The target is a cupin domain-containing protein from the Terrabacteria group.

Target sequence: MGHQVGQQQRLIETPTVRVTRWTLPSGHGTGRHRHEHDYVVVPMTGGTLNVIDASGESTTMQQVAGEPYAGSAGVEHDVVGADSSNVVFIEVELLMR

Starting binder sequence: MKFSESKLEIAAKYFKKFYKYFKKEGGKRKNVKSSLVKAIKEFNKKHSDLSPEEKEEILTLFMALLAAYIAVEFGISFEEALKKYEKAAKKLR

Backbone model:
Amino acid sequence: MGHQVGQQQRLIETPTVRVTRWTLPSGHGTGRHRHEHDYVVVPMTGGTLNVIDASGESTTMQQVAGEPYAGSAGVEHDVVGADSSNVVFIEVELLMR
Amino acid sequence: MKFSESKLEIAAKYFKKFYKYFKKEGGKRKNVKSSLVKAIKEFNKKHSDLSPEEKEEILTLFMALLAAYIAVEFGISFEEALKKYEKAAKKLR
């Protein structure tokens, strides 16, 4: 199932960290992807997202502005905006070697 | 046992504390430093049992989250945000 892809902006990439801003209008997603690294999400706006996991199961997630949460390497999902306003968050990936 | 997930969760927790202090004080650029200092002081007090290496790793993660937030919130680069606040954070380590 395809969605329009939201806006992705790479803010920095060093040997140790990669920082990406996502802007997801309603119905726009990150696209299905698998995380190769542990990461933290920093919600900027907060808002509702639909998360479609590797099996195709969809769940609703609420982001709260200023309340980060961690994700693990190996997670595969597609994250889709499901709010009346654009959902903006930052993804901080730990590239450590 | 995987400590990296726990360290990320701790960094996220103290970012949340920073954010709450920051918004309570006015949420302006001038309020970033004082709120950052409060969060790090609380971290040092609460987690005095962690090794210096573990503390440094967590505070490095915390500063990455902070710099990312500030870059987006105030429209400056991640490098500028990190450079601006790293001195205050370094004094508390």

Every structure and every verdict on binding here comes from computation, not measurement.

## Mutant 1: T60E

T60E is predicted to boost binding, and this mutant becomes the parent. Neither threonine nor glutamate at this position in the binder's third helix keeps a steady contact with the target, so the contacts do not explain the gain. Glutamate generally suits a helix better than threonine, which could help indirectly.

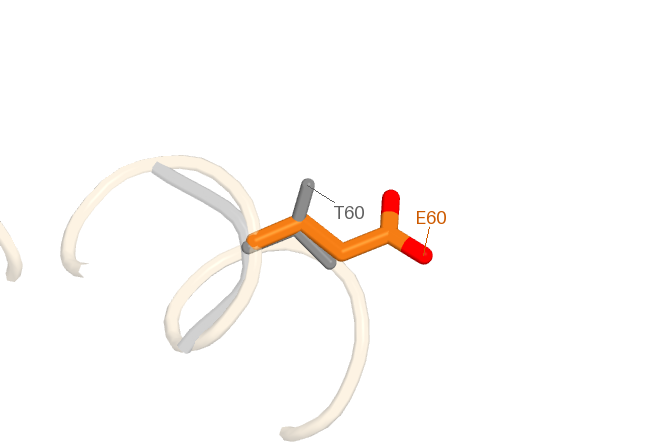
T60E, with the old side chain in gray and the new one in orange; target residues, blue in these close-ups, are too distant to appear here. These views use one predicted model apiece and draw its polar contacts as dashes; some don't hold up in repeat predictions, and the text doesn't count them.

## Mutant 2: F15T

F15T brings a large predicted loss and is discarded. In the parent, Phe15 of the binder's first helix lies against the target's Val42, Gly66 and Pro68. With threonine, the model finds no reliable binding arrangement. A short, polar side chain probably cannot cover this largely nonpolar patch as the aromatic ring does.

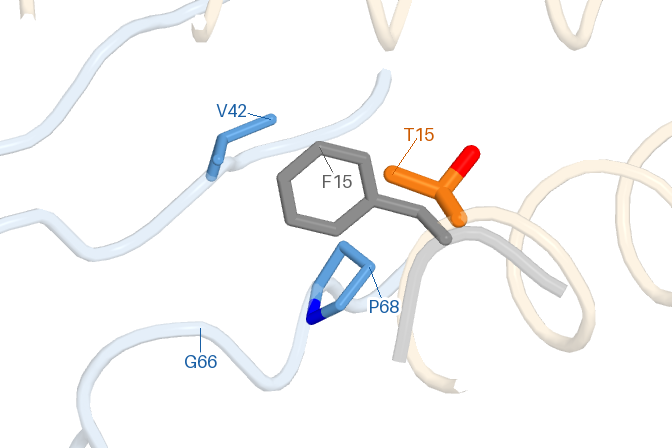
F15T, shown with target residues Val42, Gly66 and Pro68.

## Mutant 3: E79L

E79L is predicted to be tolerated, with no clear benefit, so the parent keeps Glu79. Both side chains reach from the binder's fourth helix to the target's Ile12. The carbon portion of glutamate may already supply what this contact needs.

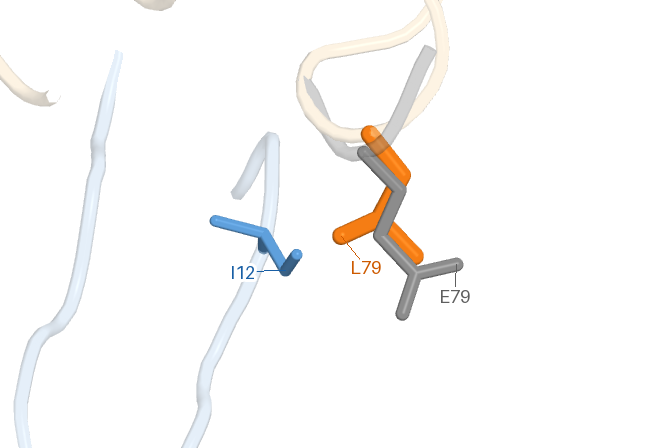
E79L, shown with target residue Ile12.

## Mutant 4: F15L

Predicted binding is weaker with F15L, and the binder retains Phe15. Leucine preserves the contacts with the target's Val42 and Pro68 but loses Gly66. The loss is milder than with threonine, suggesting that nonpolar character does part of the job and that the broad, flat ring does the rest.

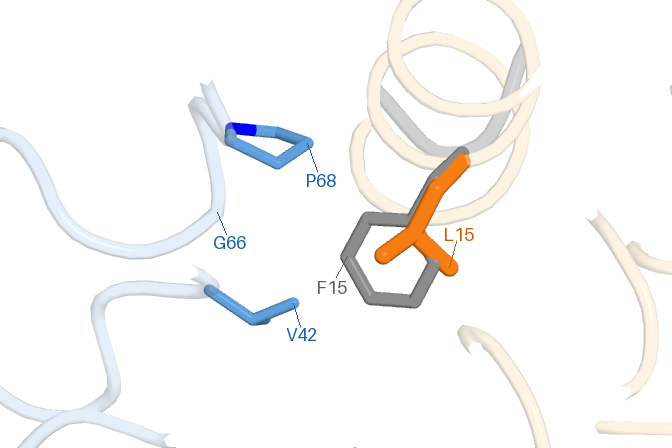
F15L, shown with target residues Val42, Gly66 and Pro68.

## Mutant 5: Y69R

Y69R is predicted to be severely damaging and is dropped. The binder's Tyr69, in the third helix, rests against the target's Met44. Arginine keeps that contact and adds a hydrogen bond to the backbone of the target's Pro43, while the binder's Tyr19 loses touch with the target's Ala65. The new bond apparently does not make up for placing a charge where an aromatic ring met a nonpolar side chain.

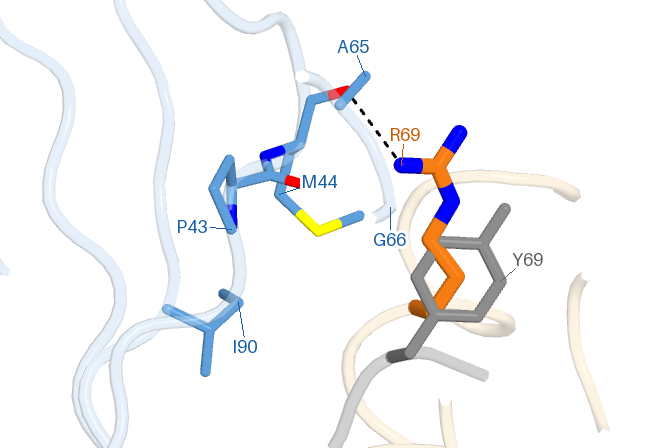
Y69R, shown with target residues Pro43, Met44, Ala65, Gly66 and Ile90.

## Mutant 6: F15G/K16W/Y19S

The F15G/K16W/Y19S mutant is far less likely to bind, by the model, and the parent stands. The three original residues line the first helix and together cover the target's Val42 and its loop from Ala65 to Pro68, with Lys16 forming a salt bridge to the target's Glu67. The mutant gives up two rings and that positive charge, and no dependable complex emerges. Losing Phe15 might suffice, given the earlier results, but the effects cannot be separated.

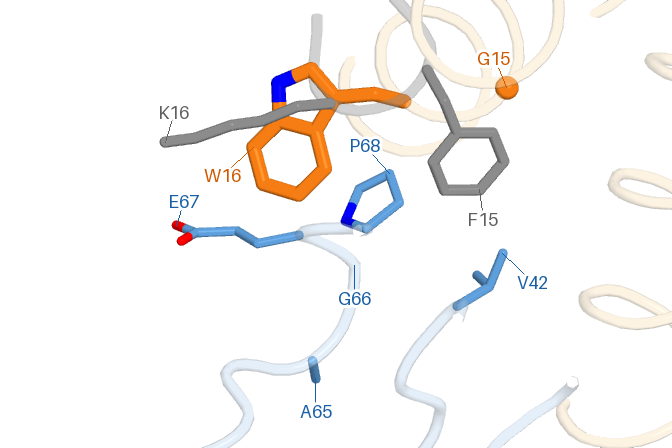
K16W and F15G, shown with target residues Val42, Ala65, Gly66, Glu67 and Pro68.

## Mutant 7: A12M

A12M yields a predicted gain and joins T60E in the new parent. Alanine at this first-helix position touches only the target's Pro68, whereas methionine also reaches the target's Val40, Tyr69 and Ala70. The long, flexible, nonpolar side chain appears to fill space that alanine leaves open. The gain comes even though the binder's Leu61 loses contact with the target's Leu94.

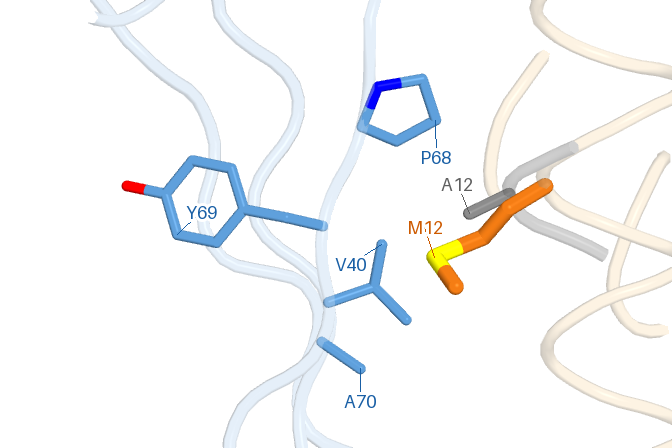
A12M, shown with target residues Val40, Pro68, Tyr69 and Ala70.

## Mutant 8: F3Y

F3Y leaves predicted binding essentially unchanged and is not adopted. Phe3, in a loop near the binder's N terminus, touches the target's Leu94. Tyrosine makes no consistent contact in this mutant, but the binder's Leu61 regains Leu94, so one contact may offset the other.

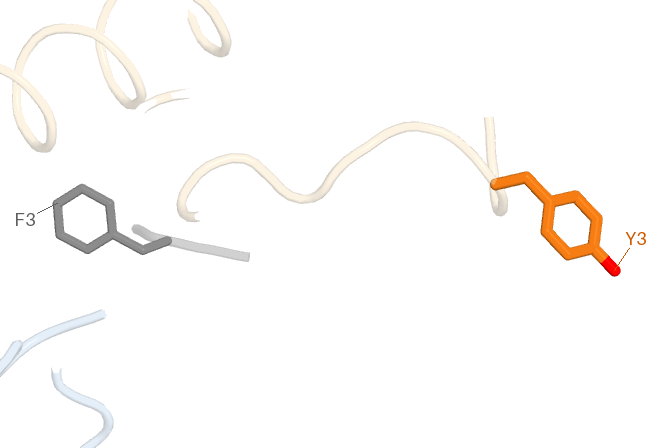
F3Y, with the old binder superimposed on the new pose and no target residue near enough to draw.

## Mutant 9: M1Q/M12R/A68V

M1Q/M12R/A68V is predicted to diminish binding sharply and is rejected. In the parent, Met1 only grazes the target's Arg97, Met12 occupies the patch around the target's Val40 and Pro68, and Ala68 of the third helix sits against the target's Ile90. The model cannot place the mutant with confidence. Arginine may bring a charge onto a mostly nonpolar surface and valine may crowd Ile90, but neither is tested alone.

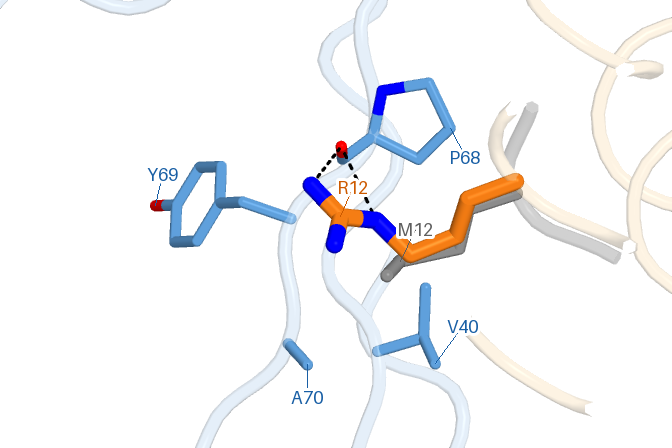
M12R, shown with target residues Val40, Pro68, Tyr69 and Ala70.

## Mutant 10: K2S/F3Y/M12A

K2S/F3Y/M12A shows a predicted loss, leaving the parent in place. Binder position 2 has no lasting target contact with either residue, and Tyr3 again misses the target's Leu94. Ala12 keeps only the target's Pro68, giving up Val40, Tyr69 and Ala70. Added contacts from the binder's Leu8, Leu61 and Leu65 evidently do not compensate. Because F3Y alone is neutral and M12A reverses an earlier gain, removal of the methionine is the likeliest cause.

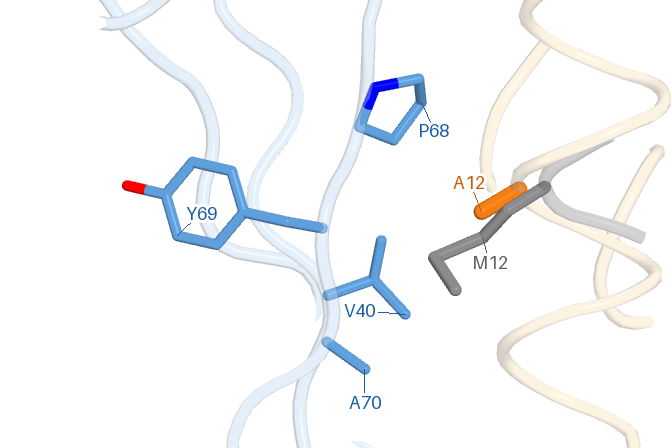
M12A, shown with target residues Val40, Pro68, Tyr69 and Ala70.

## Mutant 11: F15M/A64I/L65W

Predicted binding is much weaker for F15M/A64I/L65W, which is set aside. Met15 retains only the target's Pro68. In the third helix, Ile64 brushes the target's Val17, which alanine does not reach, while Trp65 meets the target's Val42 in place of leucine's partners, Val40 and Val92. All three new residues are hydrophobic, so the problem is plausibly one of shape, though no single mutation can be blamed.

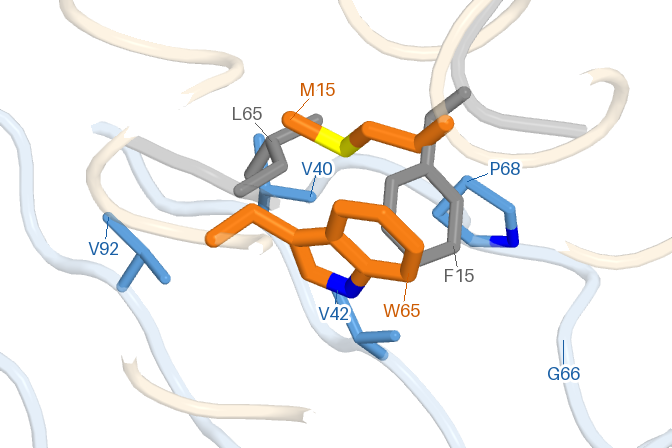
L65W and F15M, shown with target residues Val40, Val42, Gly66, Pro68 and Val92.

## Mutant 12: L8V/F15L/L65H

L8V/F15L/L65H also produces a large predicted loss and goes no further. Leu8 of the first helix contacts the target's Val40 and Leu94, but valine only skims Ala70. Leu15 has no steady partner, and His65 touches the target's Val40 and Val42 while losing Val92. The binder shifts on the target, and its Met12, Tyr19 and Glu79 each lose a contact. The drop exceeds that of F15L in an earlier parent, suggesting that the shorter Val8, the more polar His65, or both add to the damage.

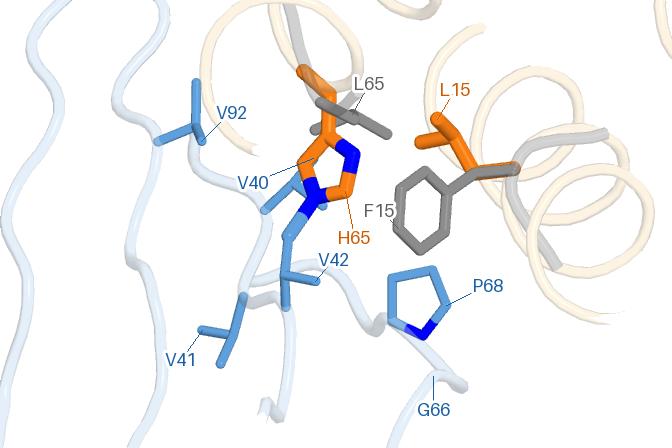
L65H and F15L, shown with target residues Val40, Val41, Val42, Gly66, Pro68 and Val92.

## Mutant 13: F15Y/K16N/L65T

F15Y/K16N/L65T is predicted to be highly damaging, and the parent is retained. No credible bound structure results. Tyrosine adds a hydroxyl to the ring facing the target's Val42, Gly66 and Pro68, asparagine cannot form the salt bridge with the target's Glu67, and threonine offers less nonpolar surface to the target's Val40 and Val92. Any of these could contribute, so it remains open whether Tyr15 alone would be tolerated.

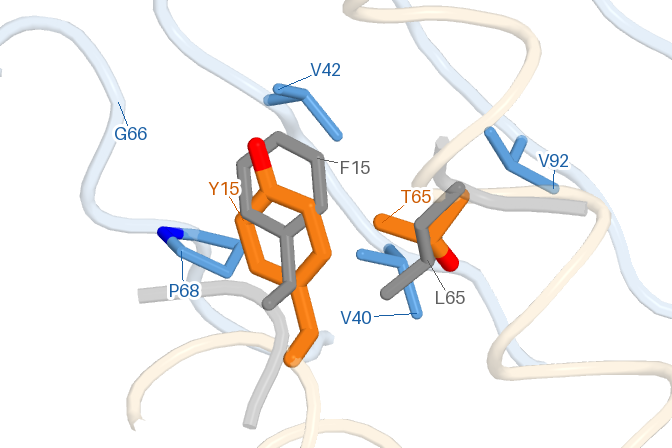
F15Y and L65T, shown with target residues Val40, Val42, Gly66, Pro68 and Val92.

## Mutant 14: F3Y/L8I/A64F

F3Y/L8I/A64F is predicted to be advantageous, and all three mutations pass into the parent. Tyr3 here keeps the contact with the target's Leu94, as does Ile8, although it gives up Val40. Phe64 settles against the target's Val17, where alanine had no steady partner. The binder's Leu61 and Leu65 also regain the target's Leu94 and Val42, respectively. The added ring is a plausible source of the gain, since it extends the nonpolar interface and F3Y alone is neutral, but A64F is not separated from L8I.

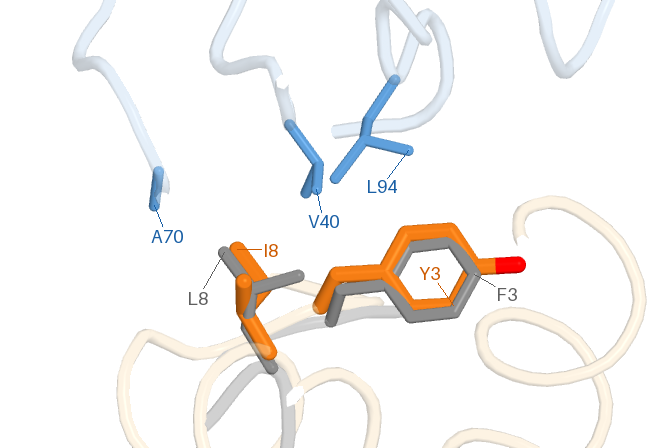
L8I and F3Y, shown with target residues Val40, Ala70 and Leu94.

## Mutant 15: M1Q

M1Q makes no appreciable difference to predicted binding, so the binder keeps Met1. Methionine has only a glancing contact with the target's Arg97, and glutamine is similarly marginal against Met96 and Arg97. The binder's first residue seems to contribute little, which also makes it an unlikely cause of the loss in mutant 9.

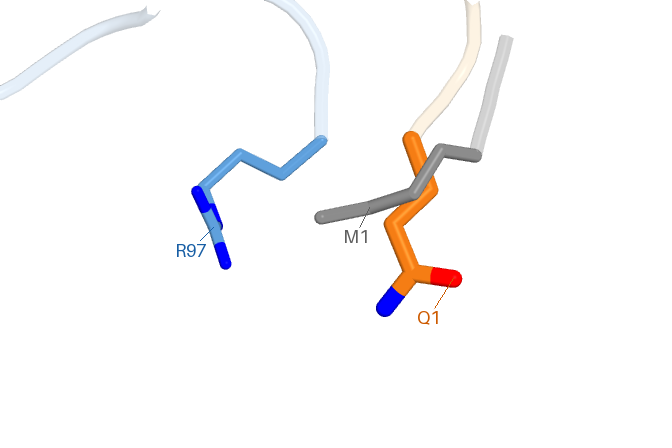
M1Q, shown with target residue Arg97.

## Mutant 16: Y19E

With Y19E, the binder is much less likely to bind, by the model, and the mutation is not kept. Tyr19 covers the target's Ala65 and Gly66, whereas glutamate touches only Gly66. Further along the first helix, Met12 loses the target's Val40 and Ala70, and Phe15 loses Gly66. The ring probably helps seat the whole helix, and a negative charge near the target's Glu67 may also be unfavorable.

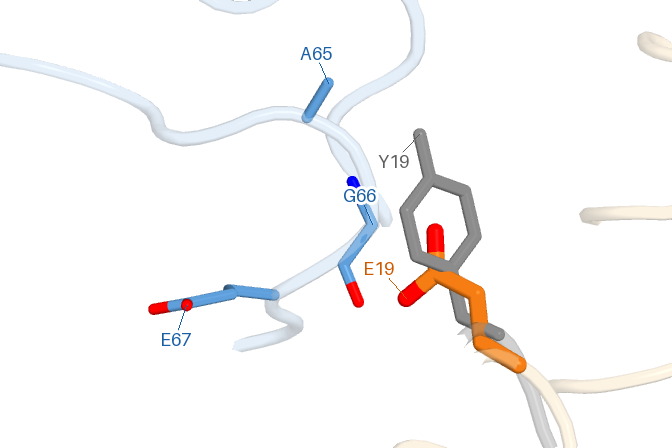
Y19E, shown with target residues Ala65, Gly66 and Glu67.

## Mutant 17: E73A

E73A is predicted to be neutral and is not carried forward. Both glutamate and alanine at this third-helix position lie at the fringe of the target's Met44. The glutamate's length and charge therefore appear dispensable.

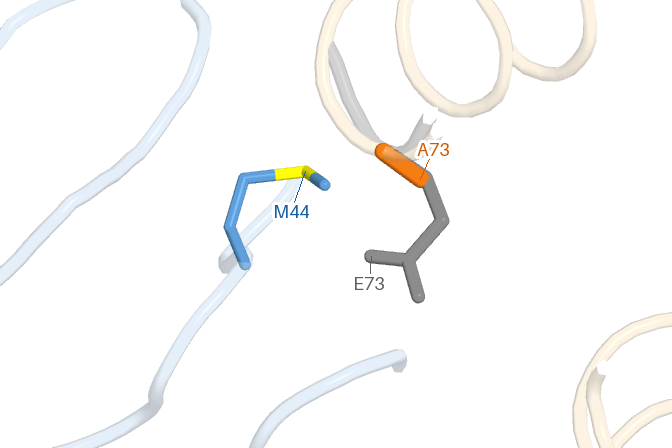
E73A, shown with target residue Met44.

## Mutant 18: N31D

Predicted binding stays about level with N31D, and the parent is unchanged. Neither residue at this position in the binder's second helix makes sustained contact with the target, which is consistent with the added charge having little effect.

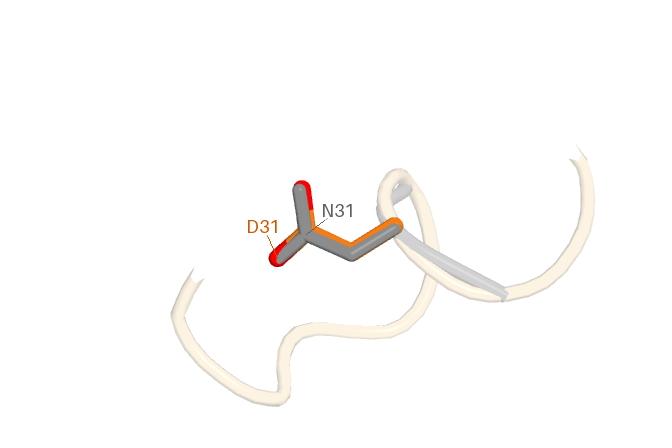
N31D, with no target residue close enough to be shown.

## Final design

The best design is mutant 14, which carries F3Y/L8I/A12M/T60E/A64F relative to the start. Its predicted binding is far stronger than that of the starting binder, and its interface is modelled with confidence.

Final binder sequence: MKYSESKIEIAMKYFKKFYKYFKKEGGKRKNVKSSLVKAIKEFNKKHSDLSPEEKEEILELFMFLLAAYIAVEFGISFEEALKKYEKAAKKLR

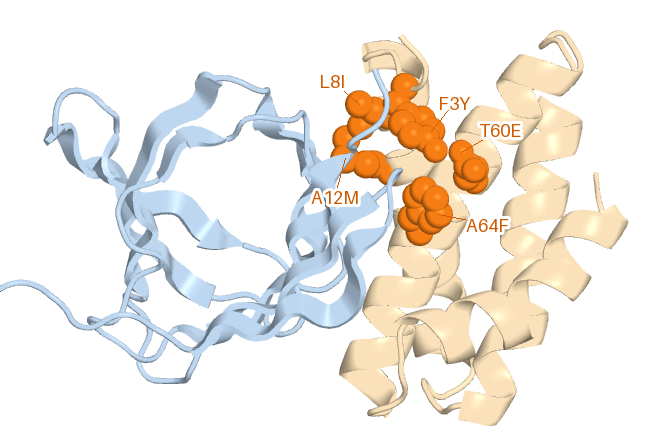
The final complex, with the target in pale blue, the binder in pale orange and side chains that differ from the start as orange spheres.

## What the predictions favor

The predictions favor broad nonpolar coverage of the target's strands and its Ala65 to Pro68 loop. On the binder's first helix, the best-supported choices are a long, uncharged methionine at 12 for the patch around the target's Val40 and Pro68, phenylalanine at 15 over Val42, Gly66 and Pro68, and tyrosine at 19 over Ala65 and Gly66. The binder's Lys16 adds a salt bridge to the target's Glu67, although its value is never tested alone.

On the third helix, the predictions favor tyrosine over arginine at 69, against the target's Met44. With less direct evidence, they favor leucine at 65 for the target's Val40, Val42 and Val92, and phenylalanine at 64 for Val17, the latter alongside isoleucine at 8 against Leu94. Glutamate is preferred to threonine at binder position 60 despite lacking a steady contact, while positions 1, 3, 31, 73 and 79 tolerate the substitutions tried.

The clearest changes to avoid, by the model, are shrinking the binder's Met12 or Phe15 and replacing its Tyr19 or Tyr69 with a charged residue, even one that gains a hydrogen bond.